Q: The target is a ChsH2 rubredoxin-like zinc ribbon domain-containing protein from Candidatus Marsarchaeota group 2, possibly just one domain of it: MSLPDGLRNTSQAKNWVDSLPLSYKYSAGVSGQRFAEGLKQGKILGSKCSKCGETFLPPSLYCPNCFVYSSEYVEIPPYGEIYSFAEADGKAIALIRFQGVTGGLIHVVKRPSAGKLKIGLRVSAVFRPAEQRKGDLTDIEFFEIRPHT
The starting design is an 82-residue minibinder: MEEEVVDLVNENGIRVRIFMEKDDDGDDFNIRVQVDDDDDDDDEEEIIRLVLKAVLKFLLKNDVDNFFFWLDKNGKLYFFFQ

Modelled complex:
């Protein structure tokens, strides 16, 4: 991630304002359905473009880099790393990146019983029992800190 | 009408404030992110990480605790709701 282009001019970029479009919606089309089916099976699916070789989360058969329909679904191992996090009222959420994946998840992290959350901690997805899964991101109950491993 | 909902200052004096605007007729709302940085020597990555922290705190305070993000090859960050 980088600052908006207007803030790269150092003498004029001490202060900046930007709007974040929280209304962007992930399409519930074929890729969204496939991703939801993956979650019900305890899997995190991405897509890998055959043209550029990048893996994306959320998955899209239309490659966002190459603008071609050249991607296939791949399973992303459910082990990630905290890139940023916040805590409030006893809860914690993190921006979680996955090795070799463009994109990622923002999700609840179970606060560790000992120590503190830090950028760079490794985490793993903990899925709800299969009978409780609905085909959305809450099928992952939380990410938990992987101790020293 | 804007409401200030997050105000963070880090140890280097960088301040990030988040204001929320609600669309009168829709489910959509926009947030405005304001960064105040008085020291020209501050690291761009430090600023980005503080902005991300502020956005996450905003989301947590609004009980939005899971969704996708995507980072394009130009480094621009996108958020996706289900």
């Amino acid at each position: 991630m980088s600052l908006p282009d207007g803030l790269r001019n150092t003498s004029q970029a001490k202060n900046w304002v930007d709007s974040l479009p929280l209304s962007y919606k992930y399409s519930a089309g074929v890729s969204g359905q496939r991703f939801a089916e993956g979650l019900k099976q305890g899997k995190i699916l991405g897509s890998k473009c055959s043209k550029c070789g990048e893996t994306f989360l959320p998955p899209s058969l239309y490659c966002p880099n190459c603008f071609v329909y050249s991607s296939e679904y791949v399973e992303i191992p459910p082990y990630g790393e905290i890139y940023s996090f916040a805590e409030a009222d006893g809860k914690a959420i993190a921006l979680i990146r996955f090795q070799g994946v463009t994109g990622g998840l923002i999700h609840v992290v179970k606060r560790p019983s000992a120590g503190k959350l830090k950028i760079g901690l490794r985490v793993s997805a903990v899925f709800r029992p299969a009978e409780q899964r609905k085909g959305d991101l809450t099928d992952i109950e939380f990410f938990e800190i992987r101790p020293h491993t | 009408m804007e409401e200030e909902v997050v105000d963070l200052v880090n140890e280097n004096g960088i301040r990030v404030r988040i204001f929320m605007e609600k669309d009168d007729d829709g489910d959509d709302f926009n947030i405005r992110v304001q960064v105040d940085d008085d020291d020209d020597d501050d690291d761009e990555e430090e600023i980005i990480r503080l902005v991300l922290k502020a956005v996450l705190k905003f989301l947590l305070k609004n009980d939005v605790d899971n969704f996708f993000f995507w980072l394009d090859k130009n480094g621009k960050l996108y958020f996706f709701f289900q």
Where do they meet?

A: The binder's third strand pairs with the target strand running from K14 to P21, and its fourth with target G104 to I106. Its helix covers target Y83, I93 and L95, and its tail runs beside target Y24 and Y26. All structures and binding effects here are computed, not measured in a laboratory.

Q: Suppose I introduce L to M at position 77 of the binder. What happens to binding?

A: Predicted binding increases, and this variant becomes the parent sequence for further substitutions. Either residue, on the fifth strand, touches target M1, while binder I47 gains a contact with target L3. The flexible methionine may settle more easily against the target's N-terminus.

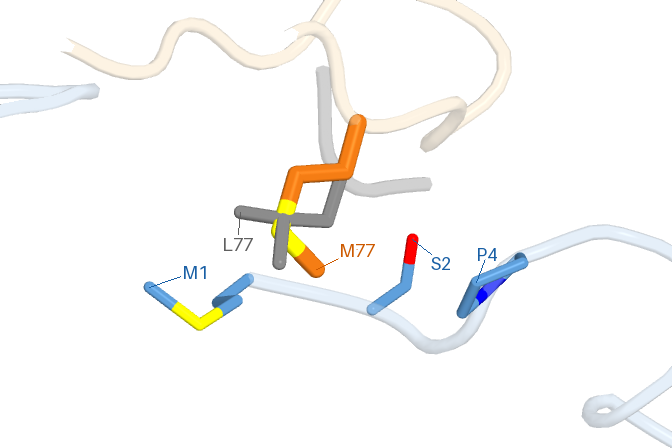
L to M at position 77 near target M1, S2 and P4, with the old side chain gray, the new one orange and target residues blue. The close-ups each come from a single predicted structure, whose polar contacts are dashed; only those that persist from model to model count as bonds in the text.

Q: Would swapping the parent sequence for the variant with F to R at position 81 improve binding?

A: Yes, a large predicted improvement, and it is carried forward. In the tail, phenylalanine rests against target L22 and S23. Arginine lies along target K25 instead, with backbone hydrogen bonds to target Y24 and Y26. Elsewhere, binder D40 reaches target S11 and Q12, and contacts with the target's N-terminus rearrange. This spot may suit a long side chain whose charged tip can stay in water.

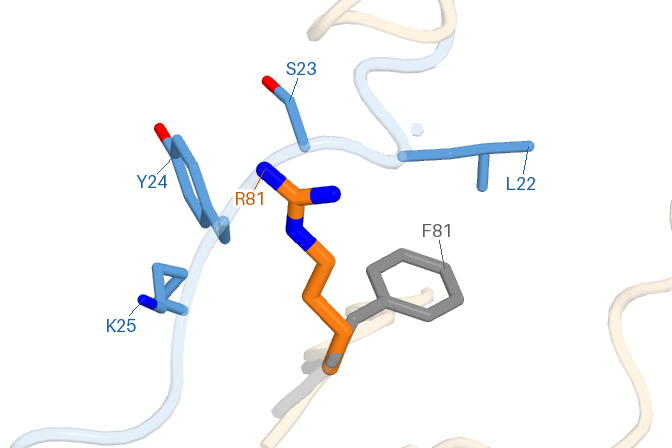
F to R at position 81, beside target L22, S23, Y24 and K25.

Q: How does binding shift, if at all, with N to T at position 66?

A: It isn't predicted to shift, so the parent sequence stays. This loop residue keeps touching target L137 and adds target H107, but binder D65 loses its backbone bond to target V108. The changes may cancel.

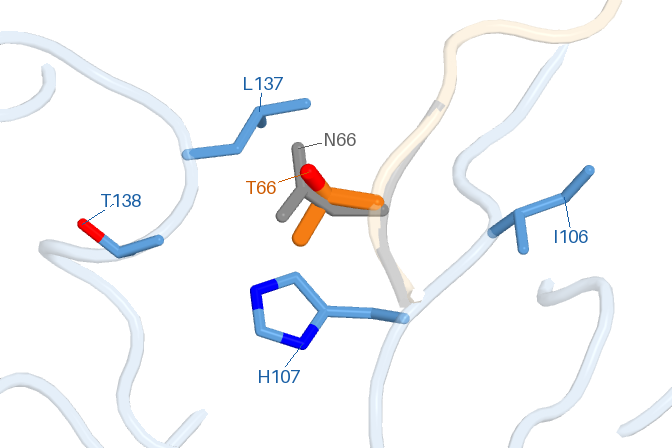
N to T at position 66, near target H107 and L137.

Q: What verdict would you give E to D at position 44, I to K at 48, L to M at 56 and F to L at 68, together?

A: Favourable; predicted binding goes up, and all four enter the parent sequence. On the helix, position 44 lets go of target L3 and R8, and 48 trades target L3 for a faint touch on target Y83. Methionine 56 keeps leucine's contacts with target S84, F85, I93, A94 and I106 and adds target L95. On the fourth strand, leucine 68 retains target Y26, F35, P58 and L137 but loses L105. Binder R81 also leaves target K25. Methionine may fill its largely nonpolar patch better, though no single substitution can take the credit.

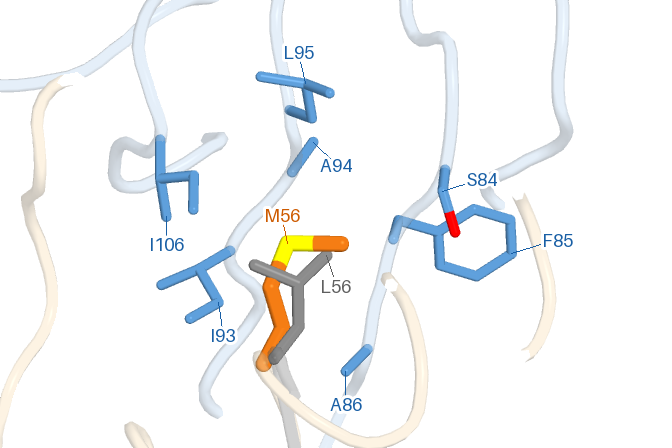
L to M at position 56, among target F85, I93, L95 and I106.

Q: Which direction does affinity move with V to M at position 35?

A: Downward in the prediction, so valine stays. On the third strand, it packs against target W16 and hydrogen-bonds to its backbone. Methionine only grazes target A13 and K14, and binder D37 loses its backbone bond to target K14. Valine's branched shape favours strands, which may help hold this pairing.

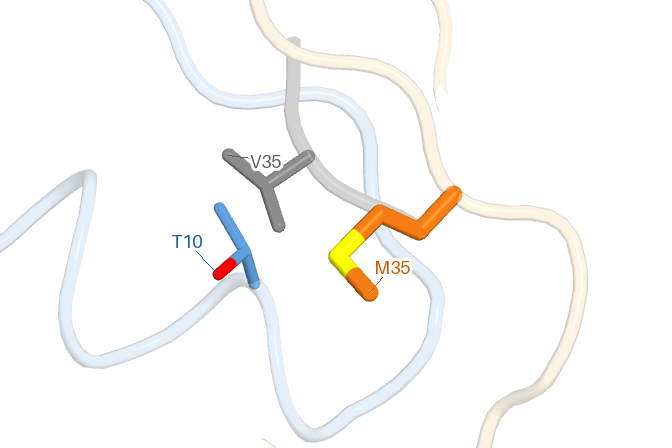
V to M at position 35 near target T10, with the old binder laid onto the new pose.

Q: What happens if I introduce Q to V at position 34?

A: Predicted binding stays put, as does the parent sequence. Both side chains lean on target V17 from the third strand, so glutamine's amide seems dispensable.

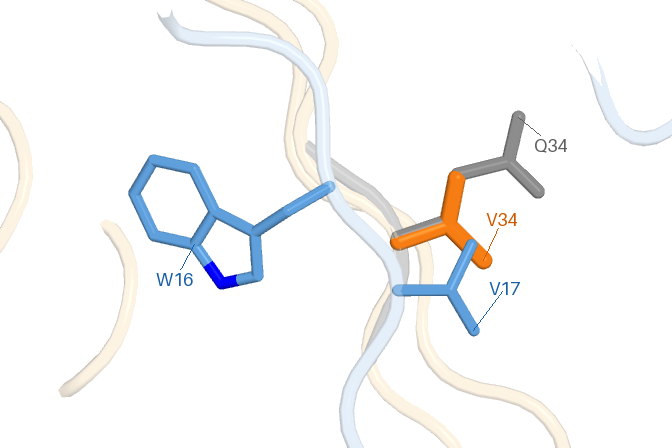
Q to V at position 34, beside target W16 and V17.

Q: Would F to V at position 29, V to L at 33, D to L at 40 and I to Y at 47 improve on the parent sequence?

A: No, a predicted setback, and they are dropped. Position 29 loses its packing and backbone bond with target L22. Position 33 loses its backbone bond to target D18 and its contact with target L20, and binder Q34 leaves target V17. Positions 40 and 47 have no lasting target contact before or after. A loosened third strand is the likely cause, though the substitutions cannot be separated.

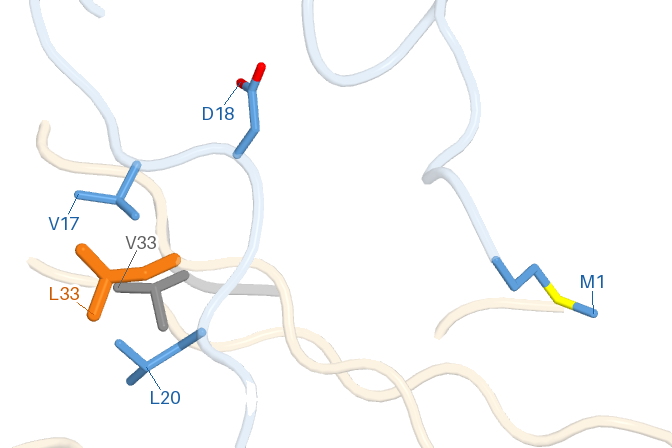
V to L at position 33, near target V17, D18 and L20.

Q: Does binding shift with Q to V at position 34, D to L at 37, D to G at 63 and N to T at 66?

A: No shift is predicted, and none is kept. Position 34 still touches target V17, 37 keeps its backbone bond to target K14, 63 remains off the interface, and 66 still meets target H107 and L137. Bonds to target N15 and V108 disappear, while binder D65 picks up target K91.

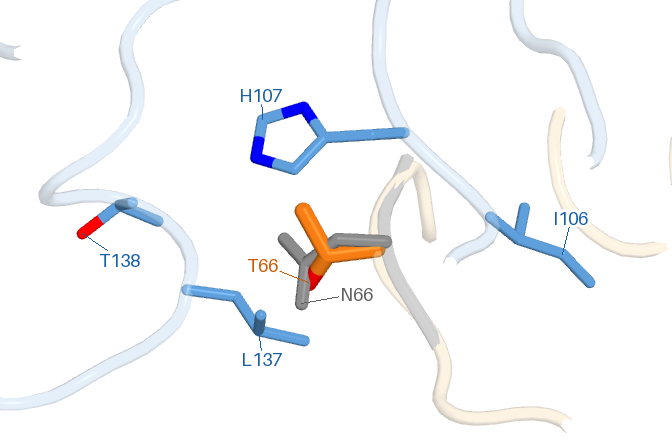
N to T at position 66, with target I106, H107, L137 and T138.

Q: What is your verdict on L to Y at position 52, M to Q at 56, G to Y at 75 and R to E at 81?

A: Very unfavourable; predicted binding falls sharply, and the parent sequence stands. Tyrosine 52 keeps target Y83 and L95, and tyrosine 75 reaches target L7. Glutamine 56 hydrogen-bonds to target S84 and L95, but puts a polar group in a mostly greasy patch. Glutamate 81 loses the backbone bonds to target Y24 and Y26. Either of these last two could account for the fall.

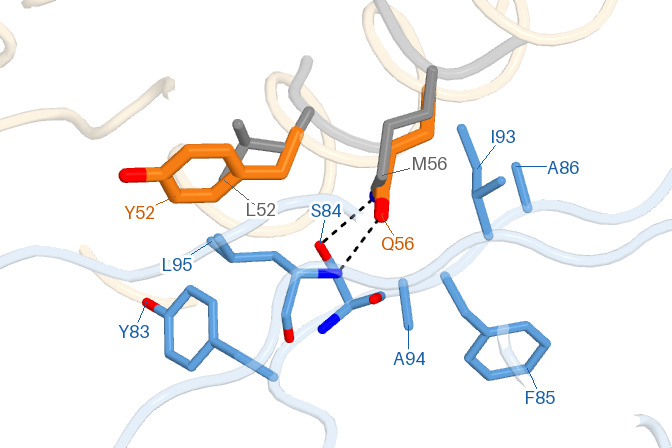
M to Q at position 56 and L to Y at 52, near target Y83, S84 and L95.

Q: Which way does affinity move with D to L at position 37 alone?

A: Nowhere, by prediction, so aspartate stays. Leucine loses the bond to target N15 but preserves the packing and backbone pairing with target K14, which apparently need no negative charge.

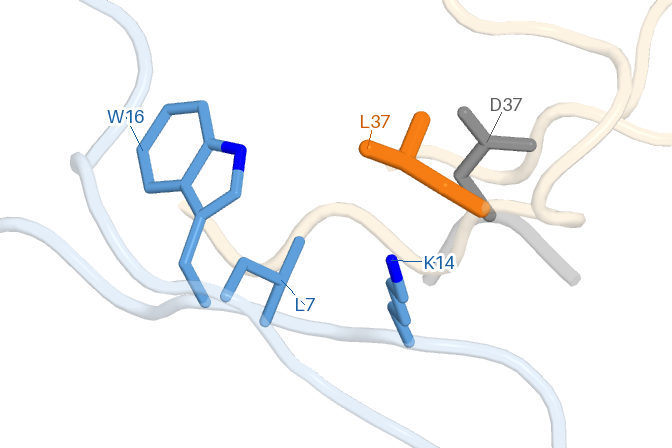
D to L at position 37, near target L7, K14 and W16.

Q: Say I introduce W to F at position 70. What happens?

A: Computed binding holds level, and tryptophan remains. From the fourth strand, the smaller ring reaches the same target residues, F56, P64 and T102.

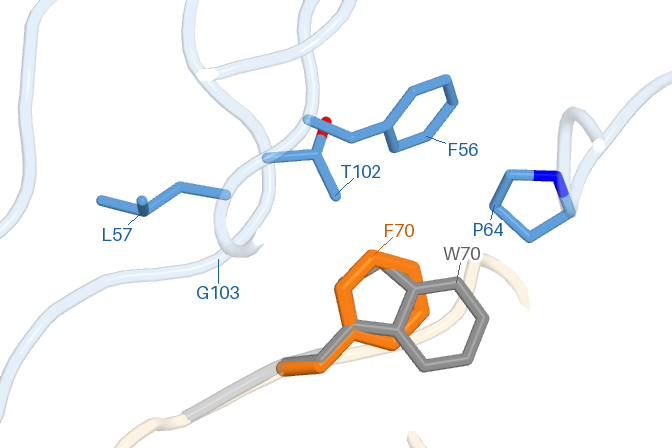
W to F at position 70, among target F56, P64 and T102.

Q: Would Q to N at position 34 be an improvement?

A: No, it's predicted to be a lateral change and isn't adopted. Asparagine keeps target V17 and adds a hydrogen bond to target N15, which may merely replace one with water.

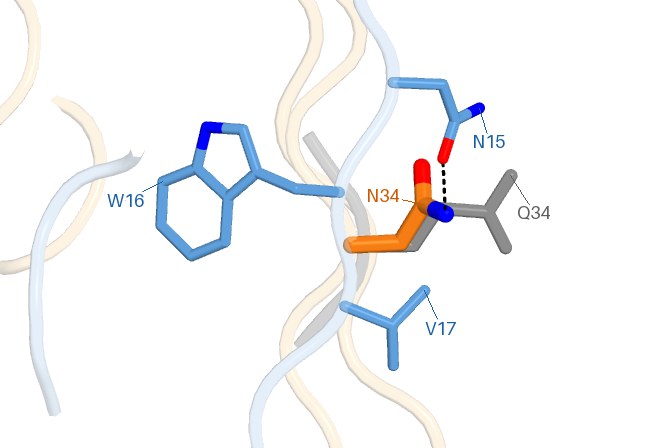
Q to N at position 34, beside target N15, W16 and V17.

Q: Can you tell me how binding shifts with N to Q at position 74?

A: Modelled binding doesn't shift, so asparagine stays. It only brushes target R8 from a loop, and glutamine makes no lasting contact, so little seems at stake.

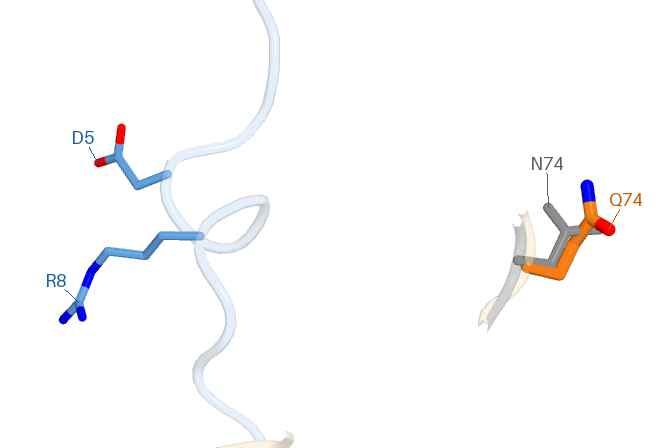
N to Q at position 74, near target D5 and R8.

Q: How would you judge R to M at position 49, M to Y at 56, D to L at 65 and F to E at 67?

A: Very unfavourable; predicted binding drops steeply, and the variant is discarded. It cannot be placed reliably on the target, so its contacts are unknown. In the parent sequence, binder R49 bonds to target Y83 and S84, binder D65 pairs with target V108, and binder M56 and F67 both press on target I106. Tyrosine might crowd that patch and glutamate might bury a charge there, but neither is tested alone.

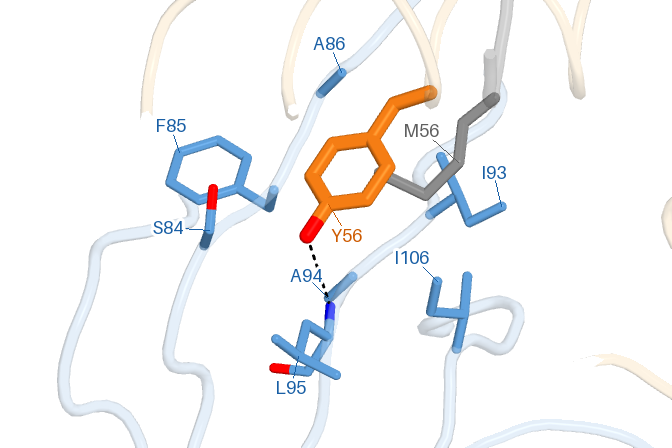
M to Y at position 56, among target F85, I93, L95 and I106.

Q: Where does affinity go with W to L at position 70?

A: It is expected to stay put, and the parent sequence is unchanged. Leucine keeps target T102 but loses target F56 and P64, suggesting that those ring contacts add little.

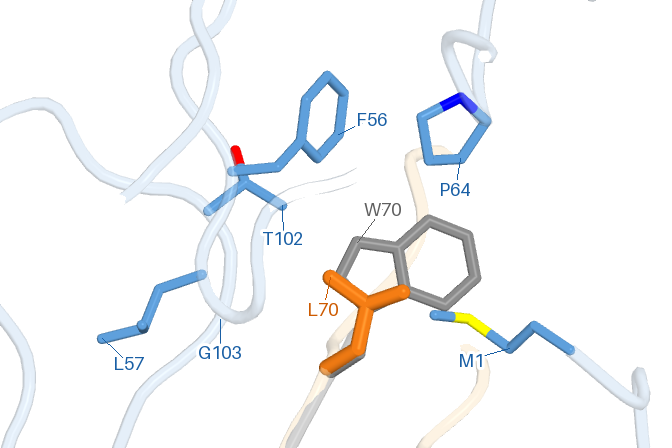
W to L at position 70, near target F56, P64 and T102.

Q: What happens to binding if I introduce G to E at position 75?

A: It stays level in the prediction, so glycine remains. On the fifth strand, glycine skims target R8, and glutamate forms no stable contact despite their opposite charges.

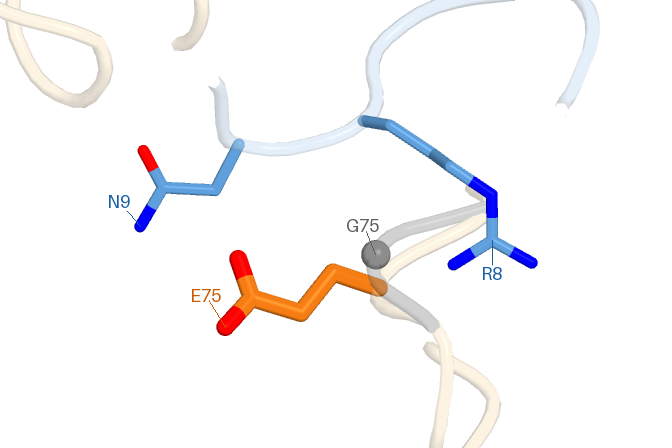
G to E at position 75, near target R8 and N9.

Q: Would the variant with R to L at position 81 improve on the parent sequence?

A: No, a large predicted setback, so arginine stays. Leucine touches target S23 and keeps the backbone bond to target Y26, but loses the one to target Y24. Despite some gains elsewhere, binder V33 and F79 leave target L20, and binder F67 leaves target L22. Like phenylalanine, leucine may draw the tail toward target S23 and into a poorer arrangement.

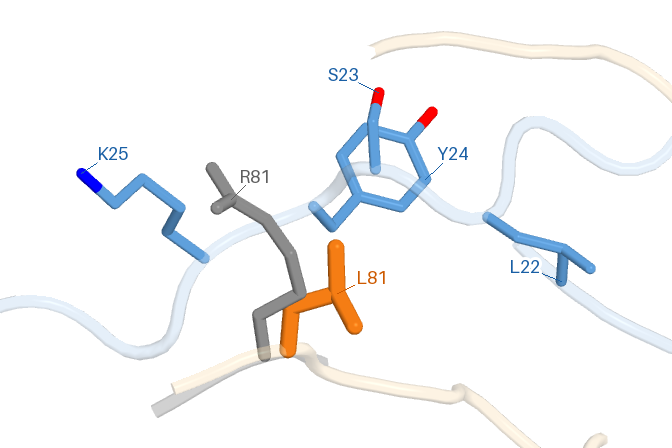
R to L at position 81, beside target L22, S23, Y24 and K25.

Q: Is there any shift with N to L at position 30?

A: None is predicted, and it isn't kept. This third-strand residue exchanges glancing contacts along target L20 to S23 for packing on target P21, apparently too small a change to matter.

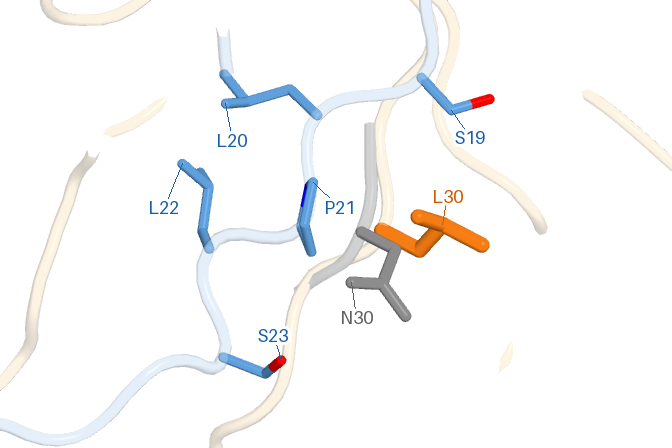
N to L at position 30, alongside target S19 to S23.

Q: What verdict does K to L at position 57 get?

A: Neutral; predicted binding is flat, and lysine stays. This helix position swaps a hydrogen bond to the backbone of target E87 for nonpolar contact with target A86, plausibly an even trade.

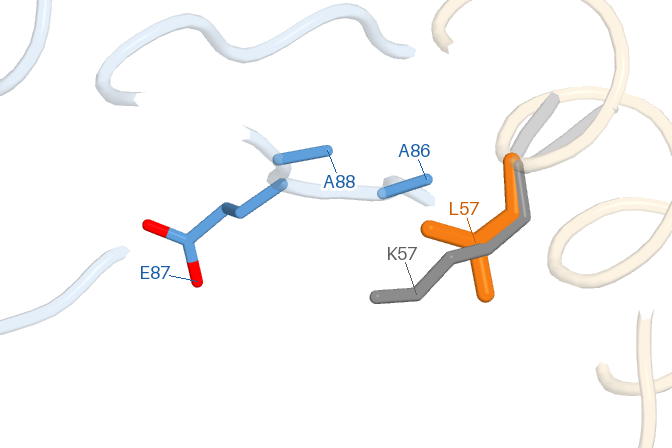
K to L at position 57, near target A86, E87 and A88.

Q: Which design comes out best overall?

A: It combines E to D at position 44, I to K at 48, L to M at 56, F to L at 68, L to M at 77 and F to R at 81. Its interface is modelled confidently, and it is predicted to bind far better than the start: MEEEVVDLVNENGIRVRIFMEKDDDGDDFNIRVQVDDDDDDDDDEEIKRLVLKAVMKFLLKNDVDNFLFWLDKNGKMYFFRQ

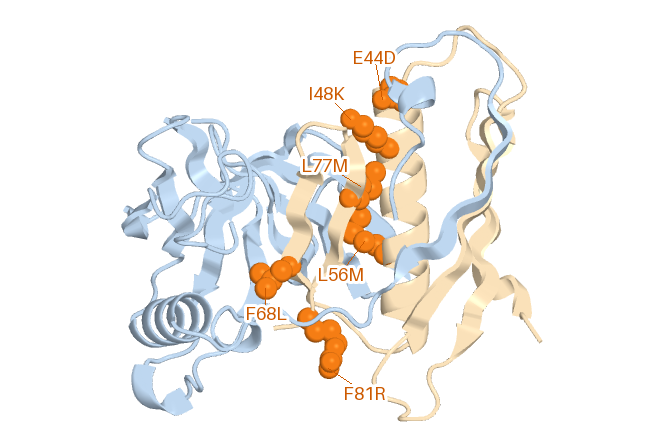
The final complex, with the target pale blue, the binder pale orange and side chains that differ from the start as orange spheres.

Q: So what does this target want from a binder?

A: The predictions favour backbone pairing supported by nonpolar packing. Binder F29, I31, V33 and V35 follow the target from L22 back to W16, with valine preferred to methionine at 35. Binder L52, M56, L60, F67 and F69 supply hydrophobic side chains for the surface around target I93, L95 and I106. The clearest single preference is arginine at 81, over phenylalanine or leucine, where the tail pairs with target Y24 and Y26. Methionine at 77 also helps.

Binder positions 30, 34, 37, 57, 66, 70, 74 and 75 tolerate the single substitutions tried without predicted gain, even when a contact is added. The predictions argue against loosening the third strand or the tail and, less certainly because those substitutions come in groups, against polar or bulky residues at 56 and negative charge at 67 or 81.